Interviewer: The target is a phage integrase SAM-like domain-containing protein from Myroides.

Its sequence is: MQITIPVPTYLKKYLCVKYGNIKHVSKRTSLGIYLLDLLETDFNPKEILPTTGDDAYILDLSEFYANTLGVSLNVAKINNISNYLDKIFREHLFEFILIHKERTGRELPAIREFLEYYSITENDFKYETLYRDYKRFKERNPIKKGTRKIKRP

The starting minibinder is: GSKLTTMPTPEKIAEKQARLAEVQAKFAVDDARMKALKAEVEGSGEEPSPEQQKELRRLQIALMNHLIEIEWLKQLIPAMEEELAEMQQ

Designer: Every structure and binding outcome here is a computational prediction, with no assay behind it.

Interviewer: The first round changes the binder's glutamate 69 to lysine. What happens?

Designer: The modelled interaction gets much weaker. Glu69, on the binder's second helix, hydrogen-bonds to the target's Thr4 and rests against it. With lysine, the complex has no reliable placement. Lysine reverses the charge and cannot accept a hydrogen bond, so it probably cannot serve that threonine as glutamate does. The starting sequence remains the working design.

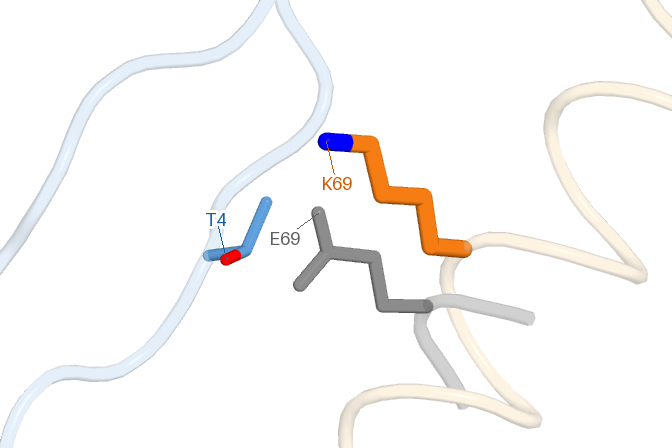
Binder glutamate 69 to lysine beside target Thr4, with the old side chain gray, the new one orange and target residues blue. Throughout, dashed lines are the polar contacts of just the one model drawn; only those that persist from model to model count as bonds in the text.

Interviewer: What about lysine 3 to glutamine, in the binder's N-terminal loop?

Designer: The modelled interaction is essentially unchanged. Lys3 only grazes the target's Thr52, and glutamine finds no consistent partner. The charge there seems to contribute little, and the substitution is not kept.

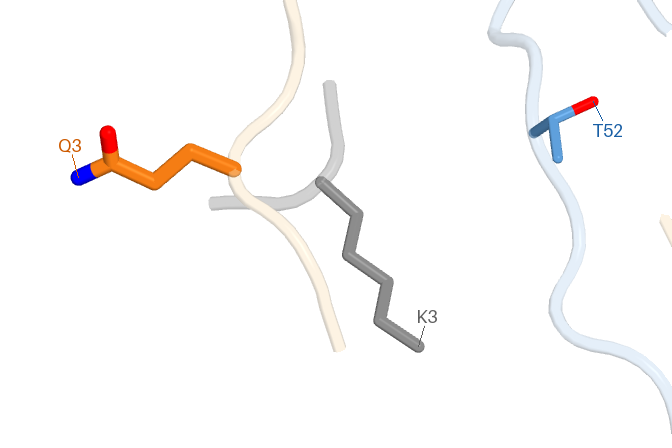
Binder lysine 3 to glutamine near target Thr52.

Interviewer: And isoleucine 61 to tyrosine, together with glutamate 69 to arginine?

Designer: That pair leaves the modelled interaction far weaker. Ile61, also on the second helix, lies against the target's Met1, Gly70 and Val71, but the variant's position is too uncertain to assign contacts. Arginine repeats the charge reversal at position 69, which might be enough by itself, so tyrosine cannot be judged separately. Both are dropped.

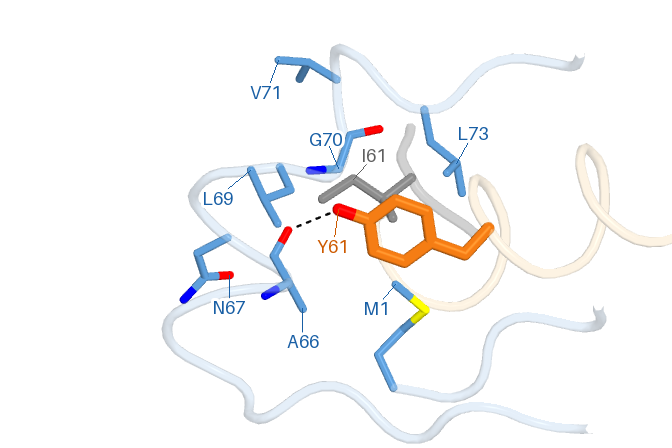
Binder isoleucine 61 to tyrosine among target residues including Met1, Gly70, Val71 and Leu73.

Interviewer: How does threonine 5 to aspartate fare?

Designer: It weakens the modelled interaction. From the binder's loop, Thr5 touches the target's Pro8 and Tyr10 and hydrogen-bonds to its Asp54. The aspartate variant has no dependable binding arrangement. A likely reason is that a hydroxyl able to donate a hydrogen bond gives way to a negative charge, right beside another. Threonine stays.

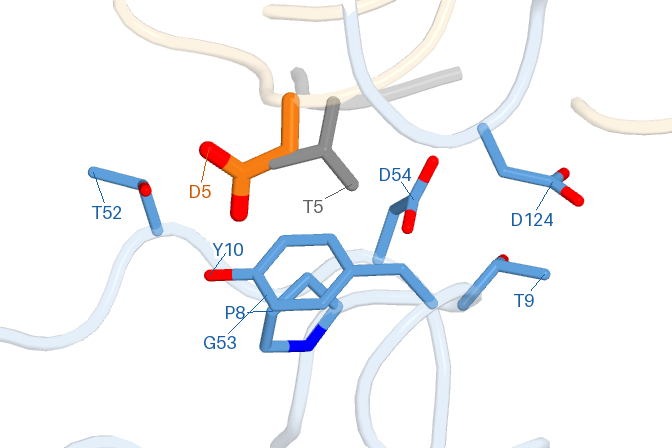
Binder threonine 5 to aspartate near target Pro8, Tyr10 and Asp54.

Interviewer: Next come threonine 6 to lysine and arginine 19 to asparagine.

Designer: The modelled interaction is weaker with these, and neither is kept. The binder's Thr6 hydrogen-bonds to target Asp54 through both backbone and side chain, and sits against target Asp124. Arg19, on the first helix, merely brushes target Thr4. Lysine might seem suited to those aspartates, yet no clear docking emerges. Losing threonine's short-range fit is a plausible cause, though the two changes cannot be separated.

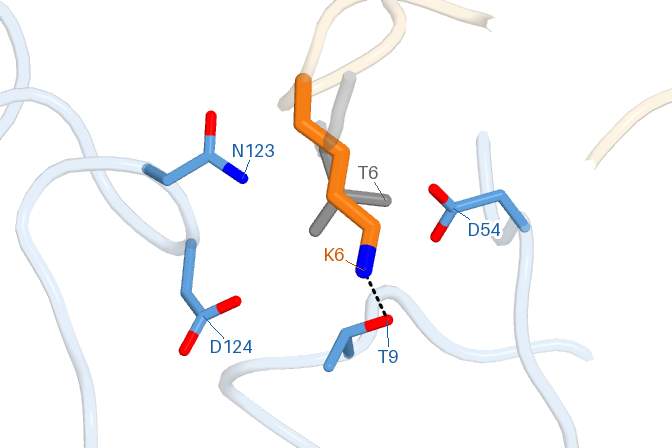
Binder threonine 6 to lysine near target Thr9, Asp54, Asn123 and Asp124.

Interviewer: What follows from lysine 16 to glutamate with arginine 57 to phenylalanine?

Designer: A much weaker modelled interaction. Lys16, on the binder's first helix, forms a salt bridge with target Asp55, while Arg57, on the second, leans on target Val71. The variant cannot be placed with confidence. Glutamate would turn an attraction into a repulsion, but the rigid ring at 57 may also contribute. The working design is still the starting one.

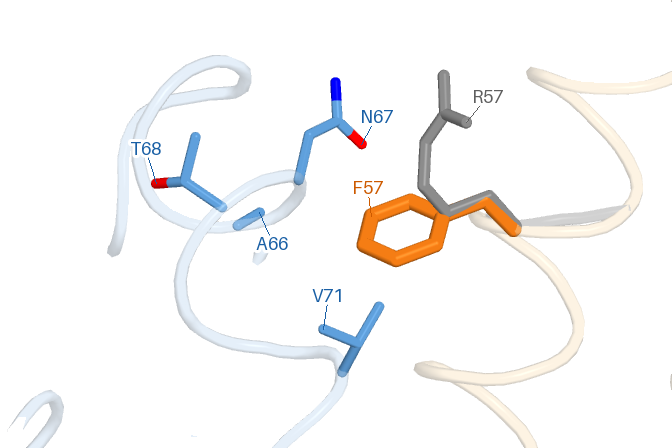
Binder arginine 57 to phenylalanine near target Ala66, Asn67, Thr68 and Val71, with the variant overlaid on the earlier design's pose.

Interviewer: Back in the loop, what does serine 2 to methionine do?

Designer: The modelled interaction becomes much stronger. Ser2 has no stable contact, and methionine just reaches the target's Gly53. Elsewhere, the backbone of binder Thr5 gains a hydrogen bond to target Asp54, and binder Asn65 settles against target Leu73. Methionine's own contact hardly explains so large a gain; it may help the loop adopt a better position. This becomes the working design.

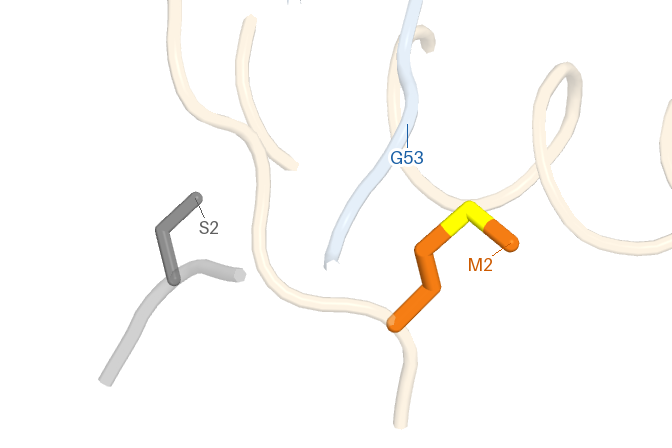
Binder serine 2 to methionine near target Gly53, with the old binder overlaid on the new pose.

Interviewer: Suppose arginine 58 to lysine is combined with glutamate 69 to aspartate?

Designer: The modelled interaction comes out far weaker, although both charges are preserved. On the second helix, Arg58 lightly touches the target's Met1, Glu63 and Asn67, whereas lysine holds no steady contact. Asp69 loses the hydrogen bond to target Thr4 and scarcely reaches it. The binder's Lys16 also loses its salt bridge, and its Asn65 leaves target Leu73. Reach may matter at 69 as well as charge, but this round does not isolate that. Both are discarded.

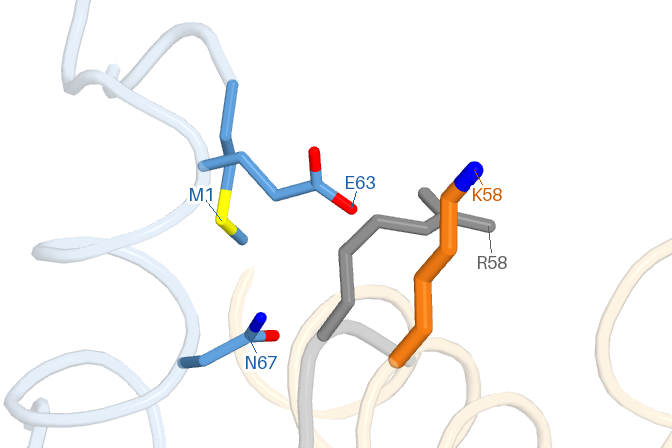
Binder arginine 58 to lysine near target Met1, Glu63 and Asn67.

Interviewer: What is the effect of leucine 4 to phenylalanine?

Designer: It makes the modelled interaction much weaker. Leu4, in the loop, skims the target's Asp54. Phenylalanine presses against that residue more fully, but the backbone hydrogen bond from binder Thr5 to the same aspartate disappears. The ring may displace the loop, trading a well-aligned bond for a poor match between an aromatic group and a carboxylate. Leucine is retained.

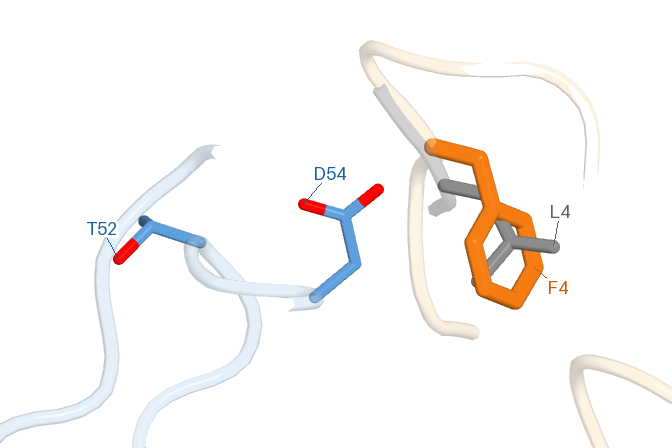
Binder leucine 4 to phenylalanine beside target Thr52 and Asp54.

Interviewer: And methionine 64 to glutamine, on the second helix?

Designer: Here the modelled interaction gets stronger. Met64 rests on the target's Leu73. Glutamine keeps that contact and adds a hydrogen bond to the leucine's backbone. It has a similar reach but ends in an amide, which probably lets it satisfy an exposed backbone group in that target loop. Gln64 joins Met2 in the working design.

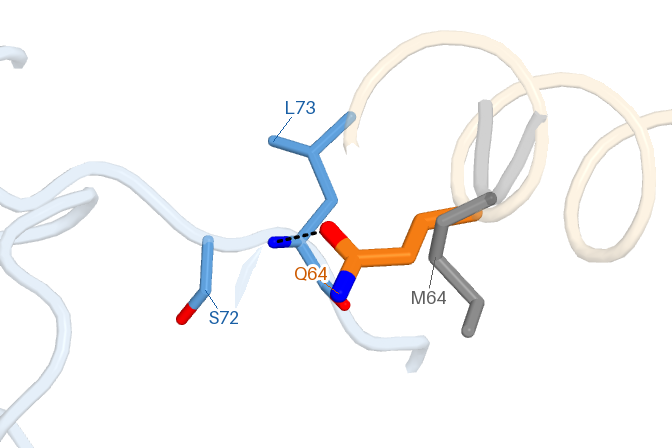
Binder methionine 64 to glutamine beside target Ser72 and Leu73.

Interviewer: How about isoleucine 68 to methionine plus tryptophan 72 to alanine?

Designer: The modelled interaction weakens sharply. Both sit on the second helix. Ile68 nestles among the target's Leu73, Asn74, Val75 and Ile78. Trp72 covers the target's Pro6, Asp54, Asp55 and Ala56, and hydrogen-bonds to the backbone of its Gly53. The variant yields no trustworthy pose. Alanine can replace neither the broad ring nor its hydrogen bond, making it the likelier cause, though methionine is not tested alone. Neither carries forward.

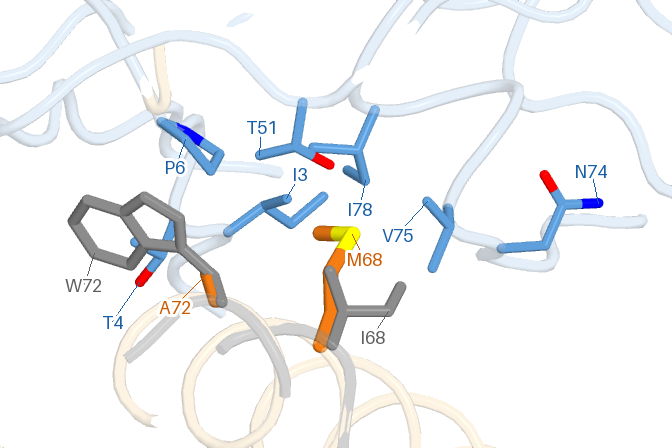
Binder isoleucine 68 to methionine and tryptophan 72 to alanine near target Pro6, Asn74, Val75 and Ile78, with the variant overlaid on the earlier design's pose.

Interviewer: What does threonine 5 to tryptophan give?

Designer: A weaker modelled interaction. Tryptophan keeps the contact with target Pro8 and the backbone bond to Asp54, reaches the target's Tyr10 and Phe125, and hydrogen-bonds to the backbone of its Thr52. However, threonine's side-chain bond to Asp54 is gone, and binder Ile61 loses touch with target Val71. As with aspartate, the missing hydroxyl may matter, and the extra bulk may shift the binder. The substitution is set aside.

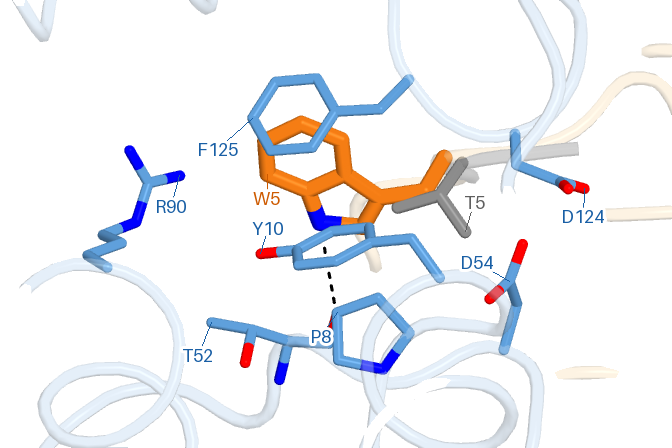
Binder threonine 5 to tryptophan among target Pro8, Tyr10, Thr52, Asp54 and Phe125.

Interviewer: And isoleucine 68 to glutamine?

Designer: The modelled interaction weakens. Of the target patch running from Leu73 to Ile78, glutamine keeps only Ile78, and binder Ile61 again parts from target Val71. That patch is largely hydrophobic, so a branched nonpolar side chain presumably fills it better than a flexible amide. Ile68 stays.

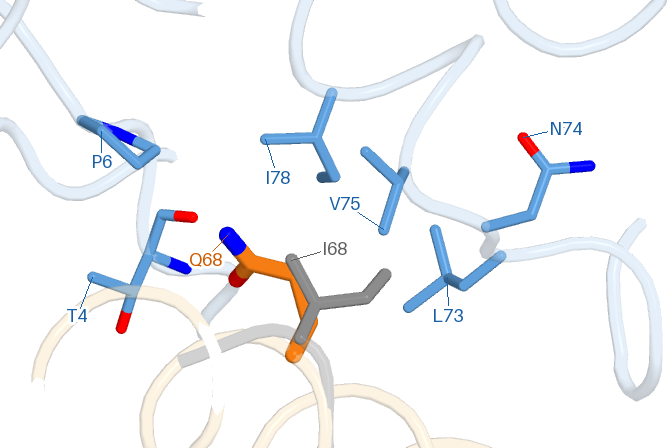
Binder isoleucine 68 to glutamine near target Leu73, Asn74, Val75 and Ile78.

Interviewer: What happens with threonine 5 to serine and isoleucine 61 to phenylalanine?

Designer: Together they strengthen the modelled interaction. Serine preserves threonine's contacts with target Pro8 and Asp54, and adds hydrogen bonds to the side chain and backbone of target Thr9. Ile61 touches the target's Met1, Val71 and Leu73; phenylalanine keeps those and extends to its Ile3, Leu61, Ala66 and Ser72, apparently filling a mostly nonpolar hollow.

Elsewhere, binder Leu4 settles onto target Asp54 and binder Arg58 onto target Asn67. The binder's Thr6 loses its side-chain bond to Asp54, and its Asn65 loses a bond to the backbone of target Thr4. Either substitution could account for the net gain, and both enter the working design.

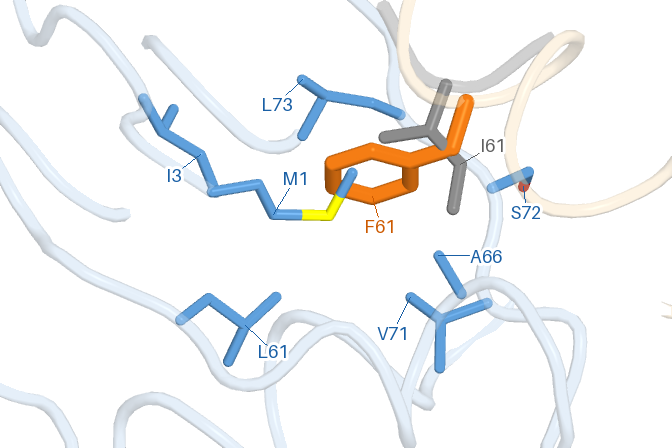
Binder isoleucine 61 to phenylalanine among target Met1, Ile3, Leu61, Ala66, Val71, Ser72 and Leu73.

Interviewer: What about glutamate 71 to aspartate?

Designer: The modelled interaction gets weaker. Neither residue at this second-helix position makes steady contact with the target. Binder Lys3 gains a contact with target Thr52 while binder Phe61 loses one with target Ser72, which does not clearly explain the result. Aspartate is less favorable in helices, so the effect could be indirect. Glu71 remains.

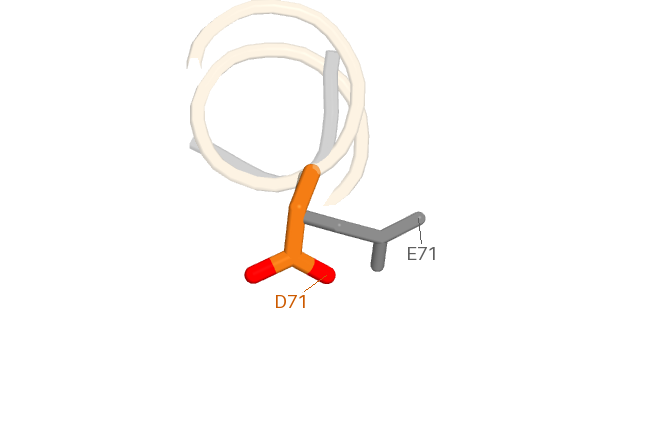
Binder glutamate 71 to aspartate, with no target residue close enough to be drawn.

Interviewer: Which design is best overall?

Designer: The one carrying Met2, Ser5, Phe61 and Gln64. Its modelled interaction is much stronger than the starting design's, and its interface is predicted with confidence.

Its sequence is: GMKLSTMPTPEKIAEKQARLAEVQAKFAVDDARMKALKAEVEGSGEEPSPEQQKELRRLQFALQNHLIEIEWLKQLIPAMEEELAEMQQ

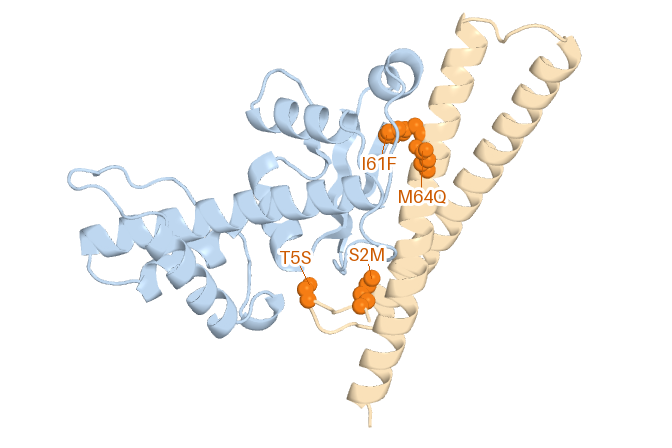
The whole final complex, with the target pale blue, the binder pale orange and the side chains that differ from the start as orange spheres.

Interviewer: So what does this target want from a binder?

Designer: The predictions favor a helix with nonpolar anchors and well-placed polar groups. Binder Phe61 fills the hollow around target Met1 and Val71, Ile68 meets target Val75 and Ile78, and Trp72 spans target Pro6 and Ala56. Between them, Gln64 bonds to the backbone of target Leu73, Asn65 to that of target Gln2, and Glu69 to target Thr4. The evidence for Phe61 and Trp72 comes from paired substitutions.

They also favor a binder loop lying closely along target Asp54, with methionine at 2, a small hydroxyl side chain at 5 and threonine at 6, while binder Lys16 pairs with target Asp55.

They argue against a positive charge at binder position 69, a polar amide at 68, aspartate at 5 or 71, and bulky rings at 4 or 5. Extra contact does not appear to help when it costs the hydrogen bonds to target Asp54 that this loop makes from position 5.